The target is the host attachment protein from Verrucomicrobiaceae.

Target sequence: MKTVPPVIIAADRGKLVAFRTTENGSLQKIDAVNFKEGTQKVSEMVTDQSGAFPVSGSTGTAAYESLPMLAELEVRSFRSIREKIVEILANEKPGSWGFAAPSEINNAVLGDLDNRHIDRIRTNLKLDLVNSTPAAILRAFQQDRDN

Starting binder: SEDREELDRLLREYERYSEKARRAAERFAELLRARGDEESVLAAAYLVSRRFDADFGGRFDFRPYRRRFEARLAQ

Backbone model:
Amino acid sequence: MKTVPPVIIAADRGKLVAFRTTENGSLQKIDAVNFKEGTQKVSEMVTDQSGAFPVSGSTGTAAYESLPMLAELEVRSFRSIREKIVEILANEKPGSWGFAAPSEINNAVLGDLDNRHIDRIRTNLKLDLVNSTPAAILRAFQQDRDN
Amino acid sequence: SEDREELDRLLREYERYSEKARRAAERFAELLRARGDEESVLAAAYLVSRRFDADFGGRFDFRPYRRRFEARLAQ
């Protein structure tokens, strides 16, 4: 099993949860945030993951005026997640940390993060764990290798 | 324009990788035919590049496309 990082942050488009690892080996929640931008499904409609493309023809997709609006909402969503990650890491000052986010957004969220933070990622899981129990999150970081 | 040509190249490369990528590229092409202005082209290039990166495990650098789009938004 892998050594569990002292701080674990899990995010998806709509939510972020953060944990501190205790000496007992359990997770203590230290933050939880909902993202207004992330609950909009604009980017998913473009990527065909939600199936929203087939729905709209013109009406569902017509709720969005243009590609620039879709792109801006996504850029702002990832920036919001990244800013919260930086805030948590600044407060906790861990020697290393673990990250989990779906493969669709994982690299984009980390993209412009300062190298001091990137270099300290011990484990990056391309999984959506924000709704998982603390025990399930702990097991994911204990069992997985960075693959 | 250079930006449109780059987008066309990116779309063709993306669509060759899977049926899912092909459908996404077709949908982007449809949206672009309806809206062909420079801002829409830059937005599409960013979104396609980001999807390409996500689909292929970080092997494609989307960041130049994002920065170009962001610079346009600042105007």

Every structure and outcome here comes from prediction, and none has been measured in a lab.

Binder F62, in helix 4, rests against target N107 and A108. What happens with F62L?

Result: Predicted affinity falls sharply, and the model can no longer place the binder reliably. Leucine is also hydrophobic, so this spot probably needs the breadth or shape of the ring. The starting design remains the template, the best design so far and the base for the next edit.

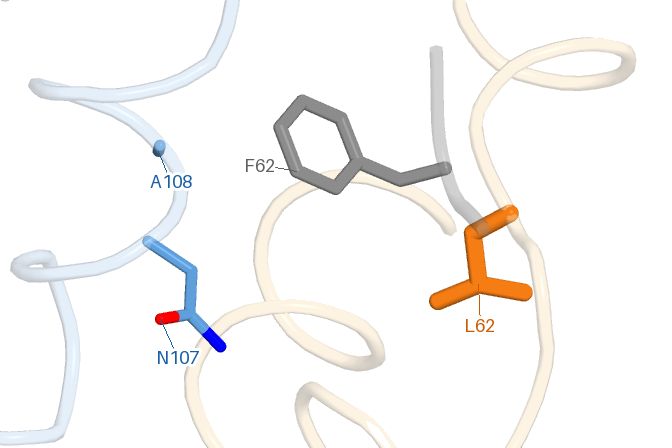
F62L laid onto the earlier pose beside target N107 and A108, with the old side chain gray, the new one orange and target residues blue. Here and below, any dashes link polar atoms that lie close in one sampled model; the discussion ignores those that don't recur across predictions.

In helix 3, binder Y46 lies against target A71, E74 and V75 and hydrogen bonds to E74. How does Y46F fare?

Result: Predicted affinity holds steady, and the template stays. F46 loses the hydrogen bond but covers the same residues, suggesting that the hydroxyl is dispensable.

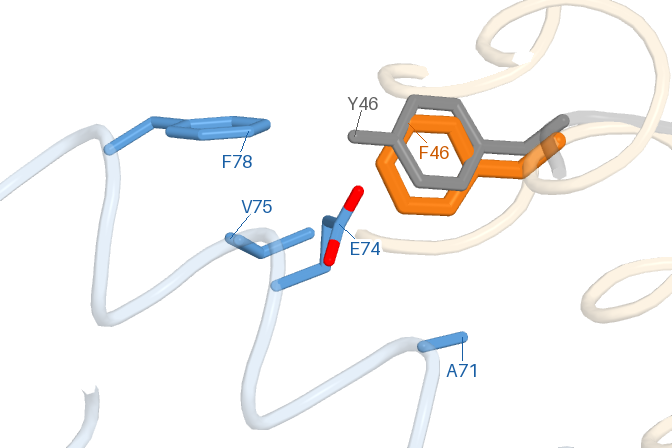
Y46F with target A71, E74, V75 and F78.

Binder E39, also in helix 3, touches target P68. What does E39L do?

Result: The calculation favors it, and it joins the template. L39 still touches P68, while binder R63 gains a hydrogen bond to the backbone of target G111 and binder R66 reaches target V75. Those gains also appeared with Y46F, to no benefit. Leucine may suit the nonpolar proline ring, but the contacts do not establish why it helps.

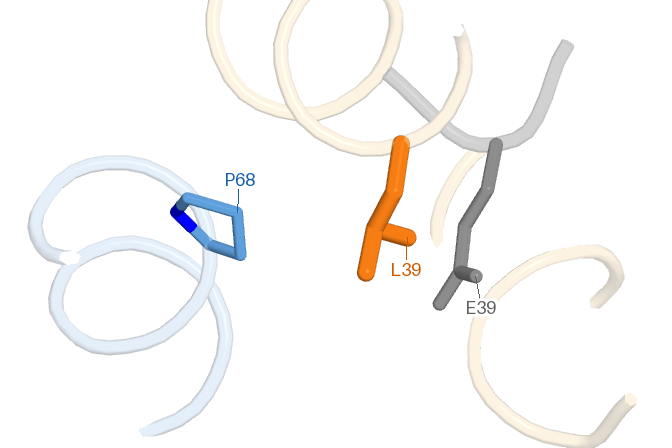
E39L beside target P68.

Binder A34, in helix 2, has no lasting contact with the target. What comes of A34R?

Result: Predicted affinity falls, so A34 stays. The arginine finds no partner, while binder L32 loses target L67 and binder R66 loses target V75. The effect seems indirect, perhaps a change in how the helices settle.

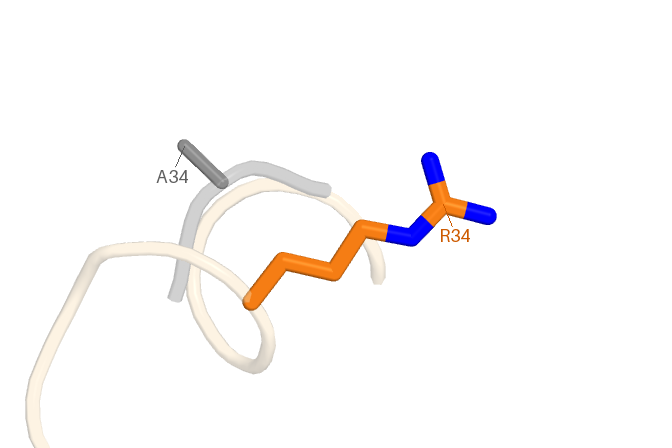
A34R, with the old binder laid onto the new pose and no target residue near enough to draw.

The ring of binder F69, in helix 4, covers target P68, A71 and E72. What about F69S?

Result: This edit is strongly disfavored by the calculation, which finds no dependable binding arrangement. Small, polar serine probably leaves this stretch of target helix uncovered. F69 is retained.

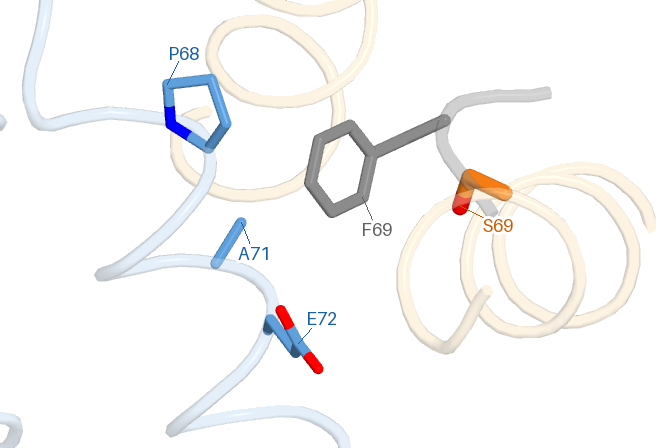
F69S with target P68, A71 and E72.

Binder L32, in helix 2, leans on target L67. How does L32W compare?

Result: Predicted affinity is about the same, and the template keeps leucine. Tryptophan only grazes L67, so its extra bulk apparently adds no useful packing.

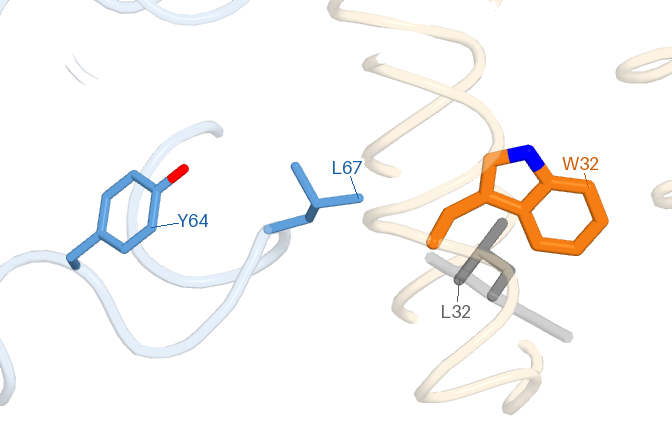
L32W near target Y64 and L67.

Binder A24, earlier in helix 2, makes no regular target contact. What follows from A24R?

Result: Predicted affinity rises, and R24 enters the template. It forms a salt bridge with target D48, and binder R51 gains a hydrogen bond to the backbone of target V46, though it also nears the like-charged target R13. Arginine's reach to an acid that alanine cannot touch is a plausible reason for the gain.

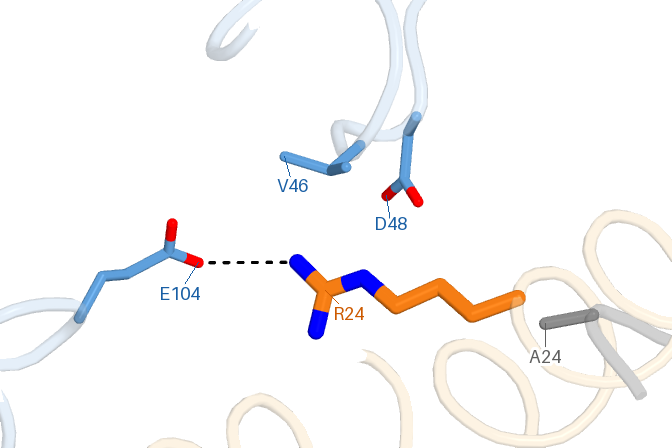
A24R with target V46, D48 and E104.

In helix 4, binder R66 touches target V75 and forms a salt bridge with D112, while lying near the target's positive R82. What is the effect of R66I?

Result: Predicted affinity drops steeply, and the edit is discarded. I66 makes no consistent contact and the binder shifts, pulling its R24 off target D48 and its L31 and L32 off target L67. Arginine's length and charge likely help anchor the whole arrangement.

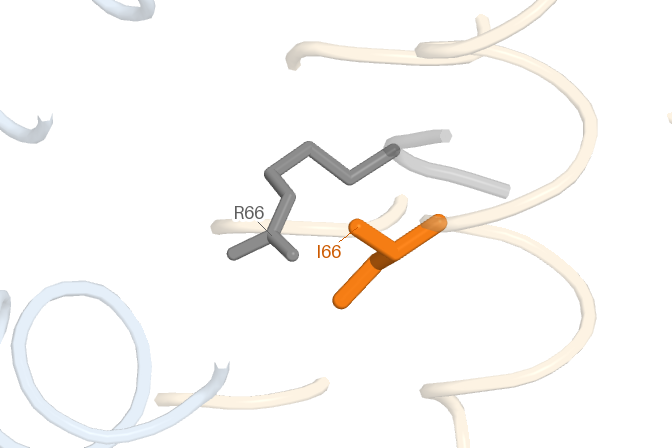
R66I, with the old binder laid onto the new pose and no target residue within drawing range.

Binder F60 sits in a loop, without sustained target contact. How does the design respond to F60V?

Result: The edit is favored by the calculation and is carried forward. V60 makes no lasting contact either, and the salt bridge from binder R24 to target D48 disappears, so that bridge seems optional. The contacts do not explain the improvement.

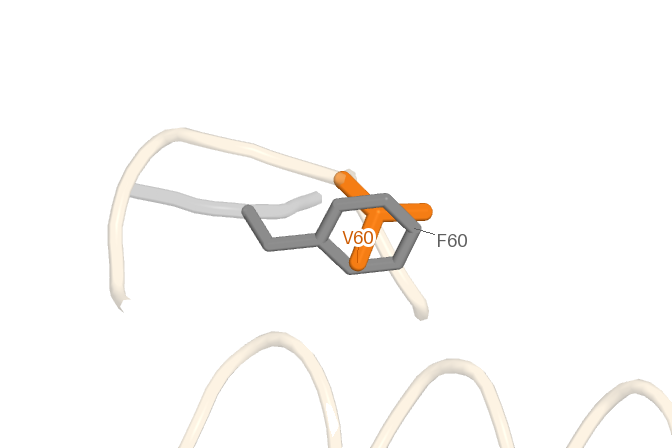
F60V, with no target residue close enough to show.

Binder D53, in helix 3, hydrogen bonds to target N107. What happens when D53K reverses its charge?

Result: Predicted affinity declines, leaving D53 in place. Lysine touches N107 without the hydrogen bond, and binder F62 loses its own contact with that residue. The short carboxylate probably fits the asparagine's amide better and helps organize this patch.

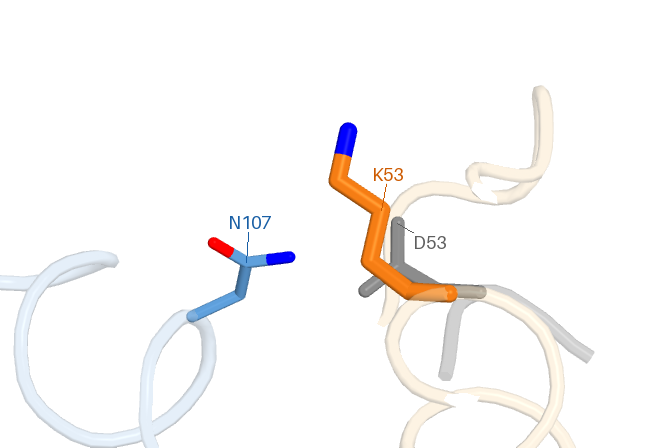
D53K beside target N107.

Binder L73, in helix 4, contacts target E72. Where does L73F lead?

Result: The calculation has no real preference, so L73 stays. Phenylalanine reaches target P68 as well as E72, but binder E70 now sits near the like-charged E72. The gain and the cost may cancel.

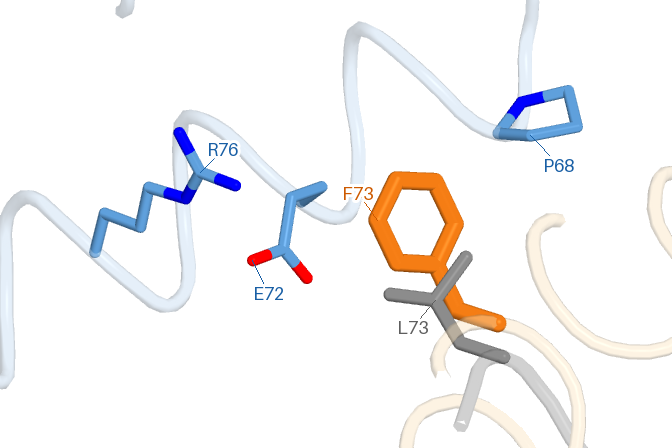
L73F with target P68, E72 and R76.

Binder F69 still lies across target P68, A71 and E72. How does F69M do?

Result: Predicted affinity is essentially unchanged, as is the template. M69 keeps only A71, but binder R66 gains hydrogen bonds to the backbone of target A108 and G111, and binder R63 touches target D112. A long, flexible hydrophobic chain seems able to stand in for the ring, perhaps helped by these adjustments.

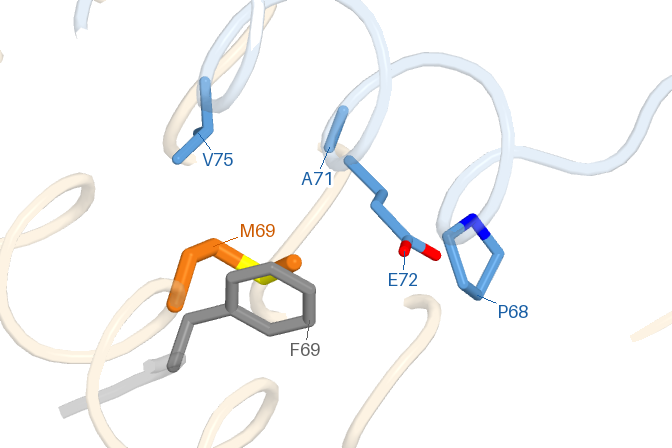
F69M with target P68, A71, E72 and V75.

Binder A43, in helix 3, sits against target L67 and P68. What does A43Y bring?

Result: A large fall in predicted affinity rules it out, and no trustworthy pose emerges. The two chains probably approach too closely here to admit a tyrosine ring.

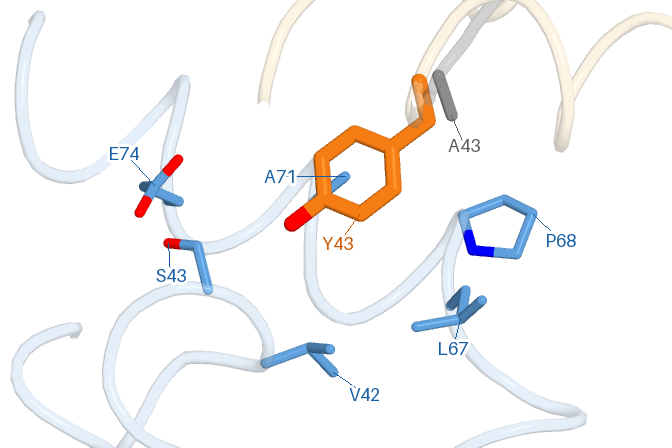
A43Y among target residues including L67, P68, A71 and E74.

In helix 2, binder R27 rests on target F53 and hydrogen bonds to the backbone of G51. What changes with R27K?

Result: Predicted affinity stays level, and R27 is kept. Lysine gives up those partners for target M45, which binder L31 now touches too. One set of contacts appears to substitute for the other.

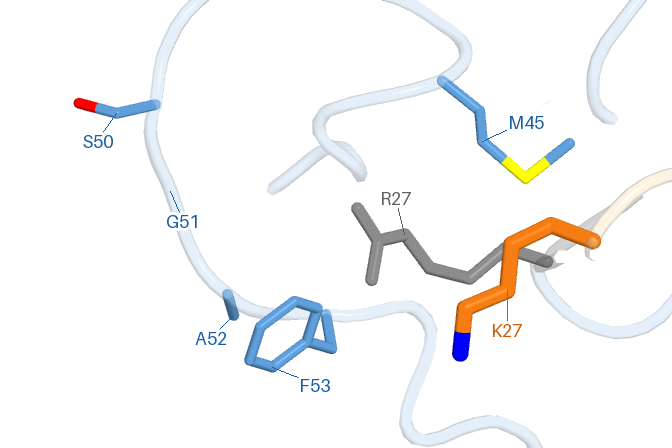
R27K with target M45, G51 and F53.

Binder L39, adopted in the third step, touches target P68. How does L39D turn out?

Result: It is neither favored nor disfavored by the calculation, and L39 remains. Aspartate also touches P68. Since an acid does about as well as leucine, hydrophobicity alone is unlikely to explain the earlier gain. Glutamate may have been a particularly poor fit, although the template has changed since then.

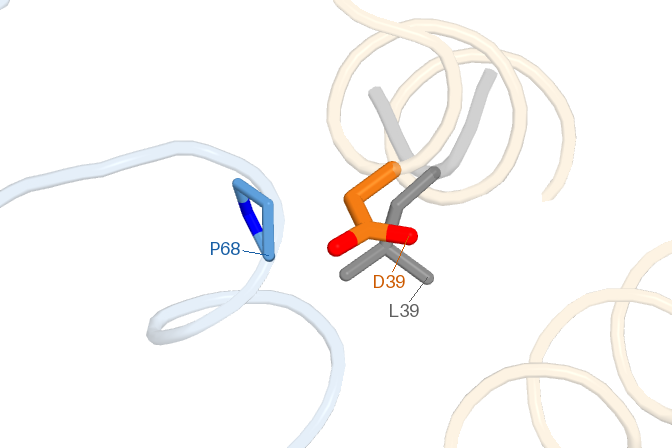
L39D beside target P68.

Binder Y46 now lies on target A71 and V75. What is the verdict on Y46D?

Result: The calculation strongly disfavors it and cannot settle on a pose, so tyrosine stays. Aspartate removes the ring and puts a negative charge near target E74, and either could hurt. Alongside the neutral Y46F, this points to a need for a large, uncharged surface.

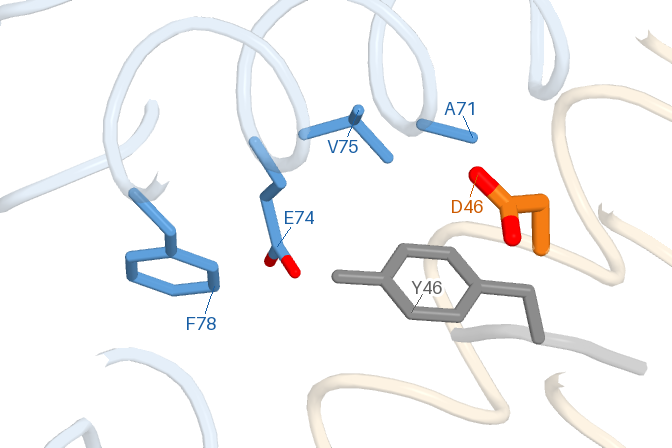
Y46D laid onto the earlier pose, with target A71, E74, V75 and F78.

With binder F69 against target P68, A71 and E72, what does the added hydroxyl of F69Y do?

Result: Predicted affinity falls, and the edit is set aside. Y69 keeps A71 and hydrogen bonds to the backbone of P68, but both it and binder L73 lose target E72. Accommodating the polar tip may cost more in packing than the bond returns.

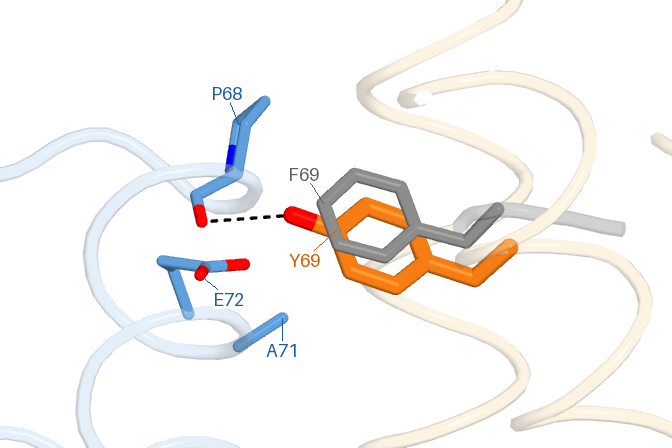
F69Y with target P68, A71 and E72.

And how does F69I fare at that same contact with target P68, A71 and E72?

Result: Predicted affinity falls a long way, so phenylalanine stays. Isoleucine only brushes target A71 and V75, the binder moves, and binder R51 loses its salt bridge to target E74. Given that methionine was tolerated, the position seems to need reach as well as nonpolar character, which short, branched isoleucine cannot supply.

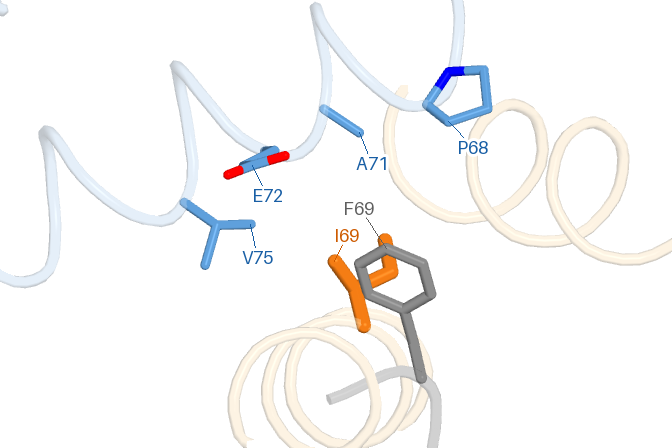
F69I with target P68, A71, E72 and V75.

The best design overall is the template from the ninth step, carrying A24R, E39L and F60V. Its predicted affinity is far higher than the starting design's, and its interface is modelled with confidence.

Final binder: SEDREELDRLLREYERYSEKARRRAERFAELLRARGDELSVLAAAYLVSRRFDADFGGRVDFRPYRRRFEARLAQ

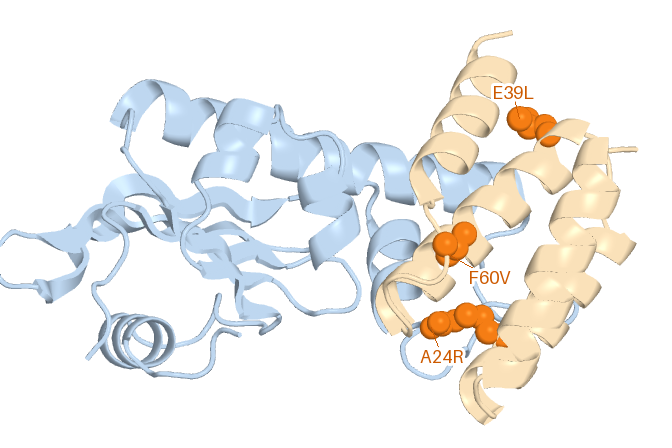
The final complex, with the target pale blue, the binder pale orange and side chains that differ from the start as orange spheres.

For this target, the predictions favor close nonpolar packing along its helical stretch from L67 to V75. On the binder, that means a small residue at 43, an aromatic ring at 46, and phenylalanine or methionine at 69, with phenylalanine at 62 covering target N107 and A108. Among polar contacts, they favor binder R66 against target D112 and binder D53 against target N107. Binder R50 and R51 also pair with target E74, and binder E70 with target R79, though no edit tests these positions.

Binder positions 27, 32 and 73 tolerate the alternatives tried, and 39 takes leucine or aspartate. Arginine at 24 and valine at 60 are favored despite having no lasting target contact in the final model. The changes to avoid, by these predictions, are bulk at 43, an acid at 46, leucine at 62, a short or polar-tipped side chain at 69, isoleucine at 66, lysine at 53 and arginine at 34.